The target is an SRPBCC family protein from Lactobacillaceae.

Target sequence: MSEILFQNHVLTRAPQQRLQTILSNPETLRLWDNEITQIAAVGNGVDITRQAPALNTHEHLTVTASANQVIYHSQDGNLAYQLTFTLSGVDNQTTLTETLTVPATAGNLVPLNLLAPIAKHAFAQKLAALVALAESDWEVSD

Starting minibinder: MEFRFTLEDLDRILRELREAREEAERRYAGDRNNPEYRKKKRLLRQIIKIIEEKKKKAKKKKKKKQ

Folding the sequences together gives this model.
């Protein structure tokens, strides 16, 4: 059983399809998650190394993607998690909701009421970088 | 969506995290090789380091502003 740890919401002028393209390719994480020092395709996903201190200095991440949703499934780290990006485009705006879920047993390792605000803040910073990347014309083909 | 911590918030979070670490140390005092304890210790250590770094950065910004 999984529990929602936090949700973050952002409104952006970037098109839904551009966000979906960036998110569905996990190797682009290096462009908007500045903790990552190495990312490499391995098997059905990517192996990620992050500079310390980080919750998961090493993890394996796989991706499930559709037009309006991208889900990251993280394993092999200190704390397994699922990060769901839900996209909705109206007019010239995209609403992006980022939802992090953890196994219900994560509370046996760390108090979730303490983890939630820490993680929410850290992921909100990465989310802002994602939005900045998506709003730029740099390096992403049209 | 921006989520901001004051220095007071960070201090409170650190106290609670350190208390959780101490409680785990007491609970497993006779079983320090327990895999559950080692995983819990490792995770709490990383979270405490993250908050300590945030606190250091916040203090530097406040001193610069003064």
């Amino acid at each position: 059983m999984s529990e929602i740890l936090f949700q973050n919401h952002v409104l952006t002028r970037a098109p839904q399809q551009r966000l979906q393209t960036i998110l569905s390719n996990p190797e682009t994480l290096r462009l908007w998650d500045n903790e990552i020092t190495q990312i490499a395709a391995v098997g059905n996903g990517v192996d990620i190394t992050r500079q310390a201190p980080a919750l998961n200095t090493h993890e394996h991440l796989t991706v499930t993607a559709s037009a309006n949703q991208v889900i990251y499934h993280s394993q092999d780290g200190n704390l397994a998690y699922q990060l769901t990006f839900t996209l909705s485009g109206v007019d010239n705006q995209t609403t992006l909701t980022e939802t992090l879920t953890v196994p219900a047993t994560a509370g046996n390792l760390v108090p979730l009421n303490l983890l939630a605000p820490i993680a929410k803040h850290a992921f909100a910073q990465k989310l802002a970088a994602l939005v900045a990347l998506a709003e730029s014309d740099w390096e992403v083909s049209d | 969506m921006e989520f901001r911590f004051t220095l007071e918030d960070l201090d409170r979070i650190l106290r609670e995290l350190r208390e959780a670490r101490e409680e785990a140390e007491r609970r497993y005092a006779g079983d320090r090789n327990n895999p559950e304890y080692r995983k819990k210790k490792r995770l709490l250590r990383q979270i405490i380091k993250i908050i300590e770094e945030k606190k250091k950065k916040a203090k530097k910004k406040k001193k610069k502003k003064q």

Every structure and outcome here comes from computation, not from experiment.

Is the swap A20V, in the binder's first helix, predicted to be beneficial, detrimental or neutral? Beneficial, by a wide margin, so it carries forward. Alanine and valine both rest against the target's P111, and the larger, branched valine probably covers that nonpolar ring better.

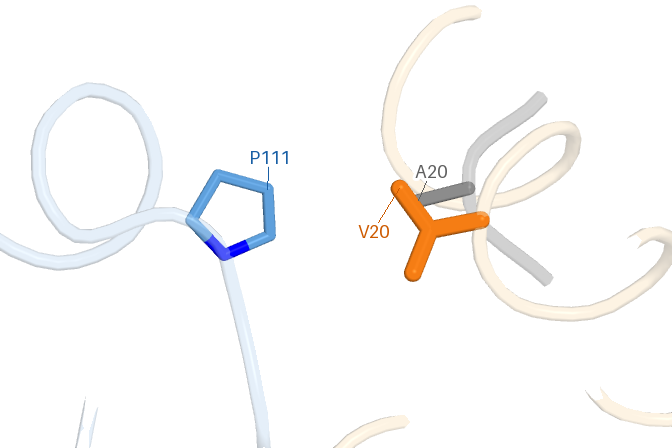
A20V beside the target's P111, with the old side chain in gray, the new one in orange and the target in blue. The close-ups each come from a single predicted structure, whose polar contacts are dashed; the text goes by what most predictions agree on, which may be fewer bonds.

Is a design with F5Y, V20A and Q46Y a stronger predicted binder than the best design so far? No, it is far weaker, with no reliable binding position. Before the swaps, the binder's loop residue F5 lies against target P117, I118 and H121, while Q46, in the second helix, hydrogen-bonds to the backbone of target A54. Giving up V20 plausibly hurts, but either tyrosine could share the blame.

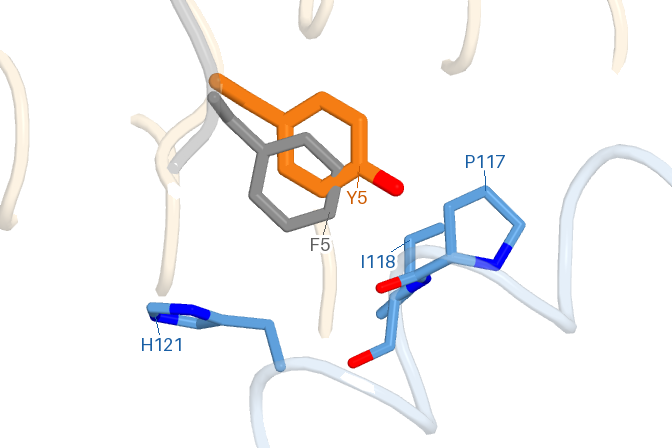
F5Y with the target's P117, I118 and H121.

Is I51V, in the second helix, expected to make the binder stickier? Yes, likely stickier, and the swap stays. Valine is one carbon smaller than isoleucine, but both touch the target's I118, so the contacts don't explain the gain.

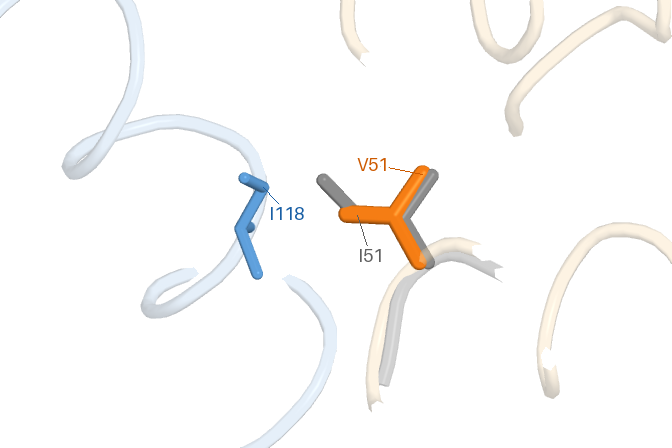
I51V next to the target's I118.

With F3Y, K39W and K40V, is the binder predicted to hold more tightly or more loosely than the best design so far? Much more loosely. Binder position 3 only grazes the target either way. In the second helix, W39 and V40 keep the lysines' contact with target L109 and add V110, and W39 hydrogen-bonds to the backbone of target N78. However, the binder's L43 loses target N78 and L109, so the new side chains may be disturbing their neighbor's fit.

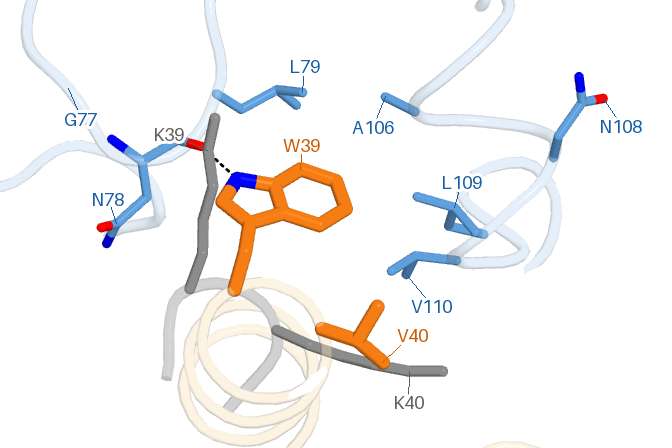
K39W and K40V among target residues including N78, A106, L109 and V110.

Does Q46S reduce the binder's predicted affinity? No, it leaves it about the same, and the swap is not kept. Serine makes the same hydrogen bond as glutamine to the backbone of target A54, which suggests that a short polar side chain is enough here.

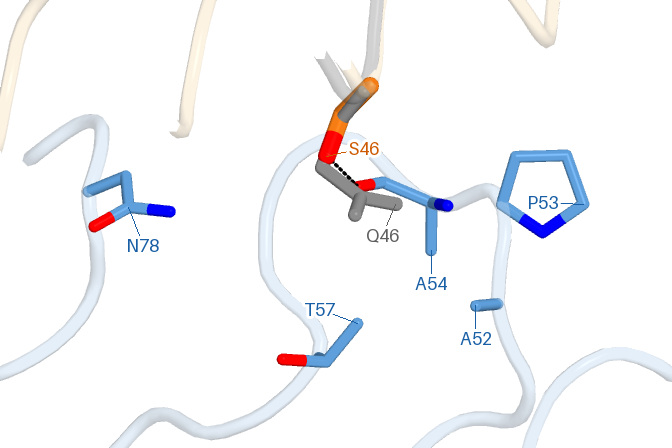
Q46S near the target's A52, P53 and A54.

Taken together, are R4P, E36F and I47F predicted to help, hurt or do nothing? They help, and all three carry forward. In the binder's loop, P4 settles against target H121, where arginine had no lasting contact. In the second helix, F36 lies on target N108 and L109, where glutamate only brushed L109. Position 47 trades target L55 and V110 for L114, L115 and I118, a hydrophobic patch that should suit an aromatic ring. Any of the three could be behind the gain.

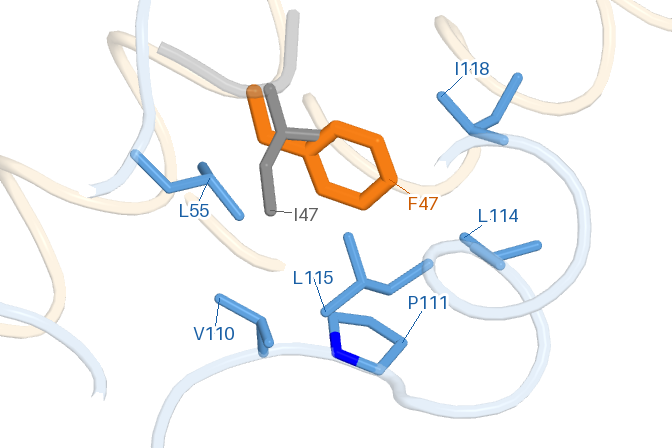
I47F with target residues including L55, V110, L114, L115 and I118.

Does L43V, in the second helix, give a stronger predicted binder than the best design so far? No, an equivalent one, so leucine stays. The shorter valine keeps target N78 and V110 but loses L55 and L109. Contacts gained nearby, such as binder F47 with target V110, may make up the difference.

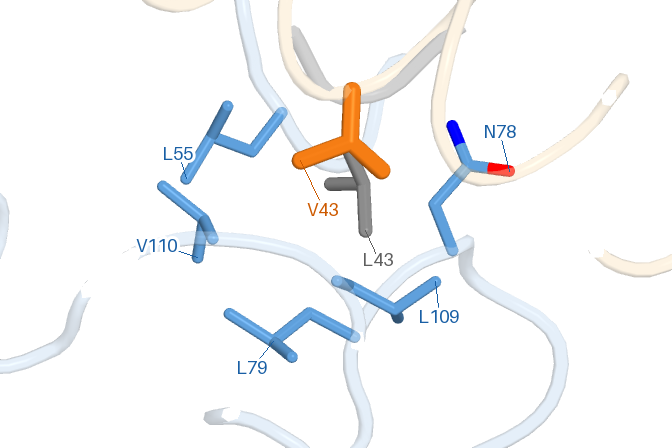
L43V with the target's L55, N78, L79, L109 and V110.

Are L17A, Q46S and K54L expected to make the binder stickier? Yes, likely stickier, and this becomes the best design so far. In the first helix, A17 only skims target L114 and gives up P111, which the binder's V20 now touches. S46 keeps the hydrogen bond to target A54. In the second helix, L54 meets target I118 as lysine did, but without bringing a charge to a nonpolar surface. Since Q46S alone was neutral earlier, the other swaps are likelier causes, though neither is isolated.

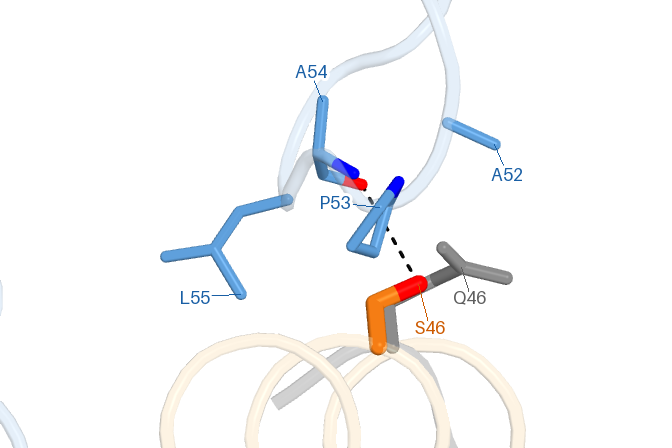
Q46S with the target's A52, P53, A54 and L55.

Do R42G, L43V and S46T tighten or loosen the predicted binding? Neither: the design does about as well and is set aside. In the second helix, glycine gives up arginine's hydrogen bond to target N78, and V43 loses target L55. T46 loses serine's hydrogen bond but nestles against target P53, A54 and L55. That packing, along with a new hydrogen bond from binder K39 to the backbone of target N78, may offset the losses.

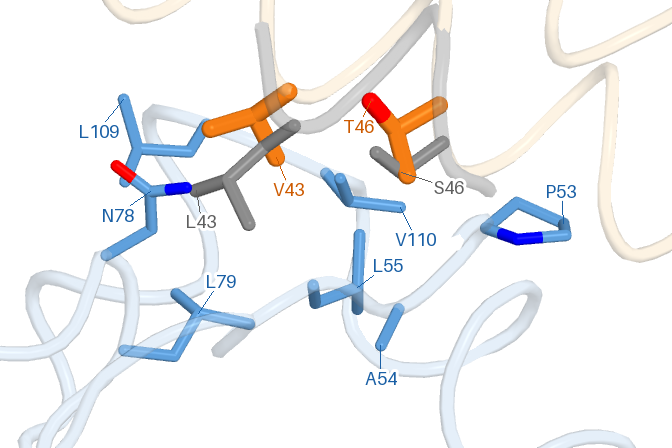
L43V and S46T among target residues including P53, A54, L55, N78 and L109.

Do L43V, F47N and K49R reduce the predicted affinity? Yes, sharply. The binder's F47 presses against target V110, L114, L115 and I118, whereas the small, polar asparagine hardly reaches the target. Position 49, further along the second helix, touches target P53 either way. With L43V tolerated earlier, the lost ring is the leading suspect.

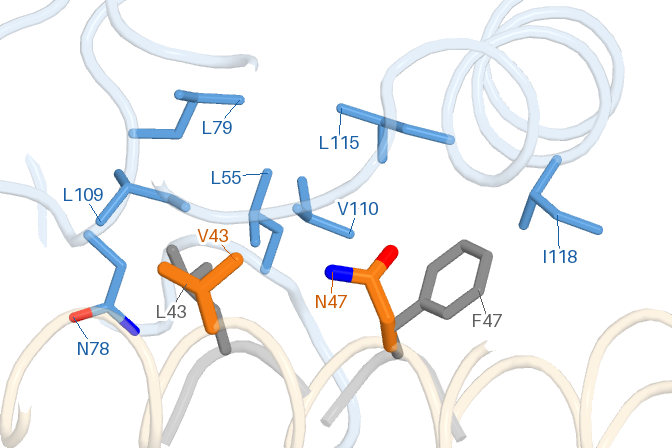
L43V and F47N with target residues including L55, N78, V110, L115 and I118.

Is K49R alone beneficial, detrimental or neutral in the prediction? Neutral, so lysine stays. Both side chains are long and positively charged, and both lean on the target's P53. This strengthens the case against F47N in the previous design.

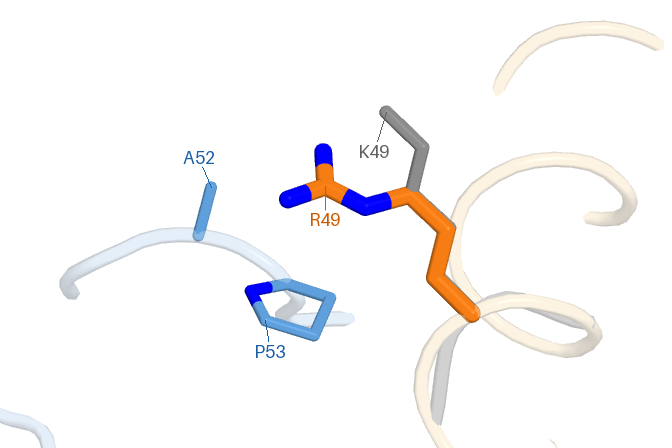
K49R beside the target's A52 and P53.

Is a design with P4A, A17R and K40R a stronger predicted binder than the best design so far? No, it is far weaker and cannot be placed on the target with confidence. Beforehand, binder P4 touches target H121, and binder K40 lies on target L109 while hydrogen-bonding to the backbone of N108. A long, charged arginine at binder position 17 may fit poorly near target L114, but the three effects can't be separated.

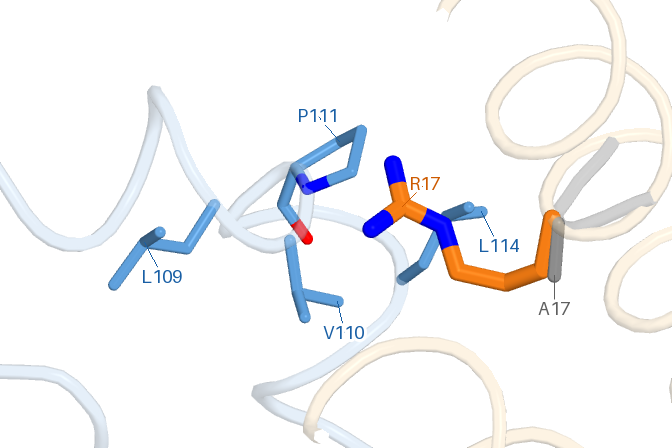
A17R, laid onto the earlier design's pose, with the target's L109, V110, P111 and L114.

Are E16G, F47N and K49Y expected to make the binder stickier? No, likely far less sticky, and no dependable binding arrangement emerges. F47N again takes the ring away from the target's hydrophobic patch. Glycine removes a side chain that rested on target L114 and may also loosen the first helix. The effect of tyrosine near target P53 is unknown.

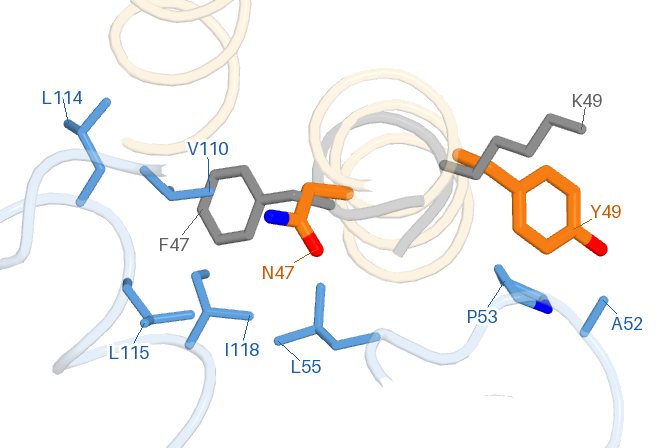
F47N and K49Y, laid onto the earlier design's pose, with target residues including P53, V110, L114, L115 and I118.

With R12M, in the first helix, is the binder predicted to grip more tightly or more loosely? Neither, it fares about the same, and arginine stays. Arginine only brushes the target's L114 and methionine makes no consistent contact, so this position seems to lie at the fringe of the interface.

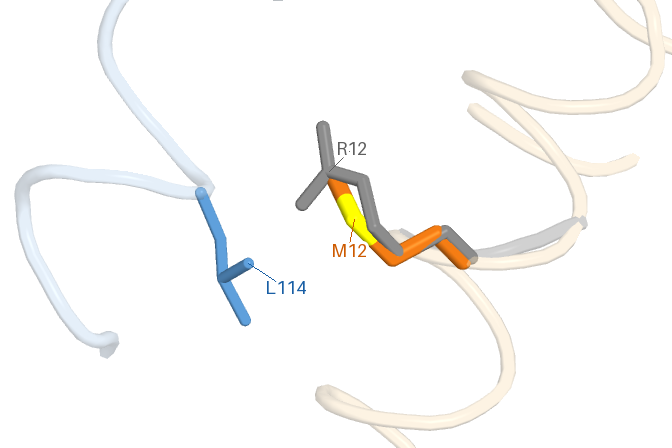
R12M with the target's L114.

Do F5L, K40W and L43E lower the predicted affinity? Yes, greatly, leaving the binder's placement uncertain. F5L removes the ring that lay against target P117, I118 and H121. K40W puts a bulky group where lysine hydrogen-bonded to target N108, and L43E brings a negative charge to the nonpolar target residues L55 and L109. Each is a plausible cause.

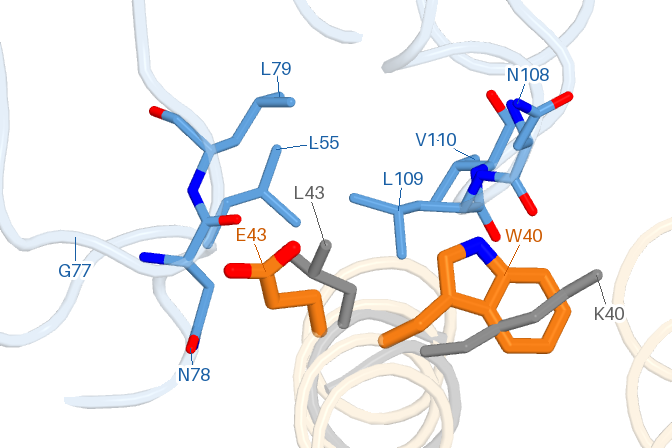
L43E and K40W, laid onto the earlier design's pose, with target residues including L55, N78, N108 and L109.

Are I13V, E16L and K39R predicted to be beneficial, detrimental or neutral? Neutral, and none is kept. In the first helix, V13 loses isoleucine's contact with target I118, while L16 touches target L114 as glutamate did. R39 keeps target N78 and L109 and adds a hydrogen bond to the N78 backbone. The gains and losses may simply cancel.

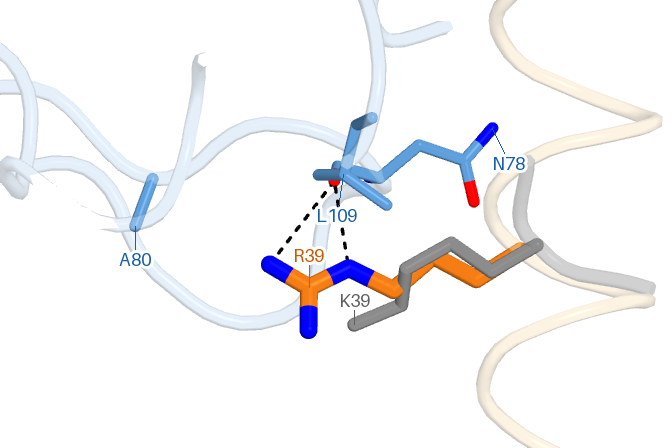
K39R with the target's N78, A80 and L109.

The best design overall carries R4P, L17A, A20V, E36F, Q46S, I47F, I51V and K54L. It is predicted to bind far better than the starting design, with a confidently modelled interface.

Its sequence: MEFPFTLEDLDRILREAREVREEAERRYAGDRNNPFYRKKKRLLRSFIKIVEELKKKAKKKKKKKQ

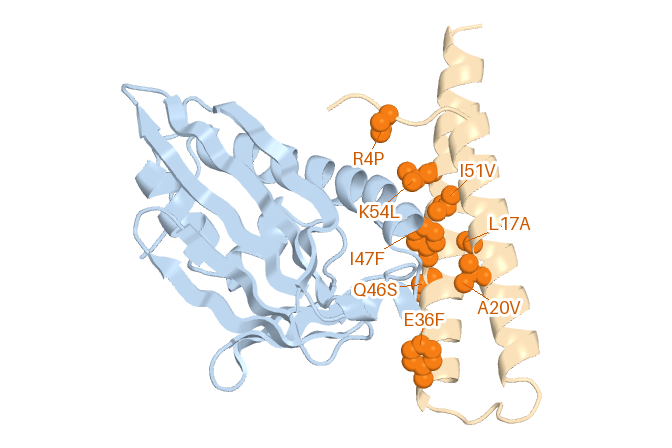
The whole final complex, with the target in pale blue, the binder in pale orange and the side chains that differ from the start as orange spheres.

The predictions favor a binder that covers this target's nonpolar surface with well-fitted hydrophobic side chains. Phenylalanine at binder position 47 meets target V110, L114, L115 and I118, and another at position 5 covers target P117, I118 and H121. The clearest individual gains come from valine at position 20, against target P111, and at 51, against target I118. The binder's P4, A17, F36, F47 and L54 belong to favored combinations, so their separate contributions are less certain.

Along the target's loops, the predictions accept leucine or valine at binder position 43, glutamine or serine at 46 to hydrogen-bond with the backbone of target A54, and lysine or arginine at 49 beside target P53. They disfavor designs with asparagine at binder position 47, a charge at 17 or 43, tryptophan at 39, or a replacement for F5 or K40. Those warnings all come from grouped swaps, and the best supported is to avoid trading the aromatic ring at 47 for a small polar side chain.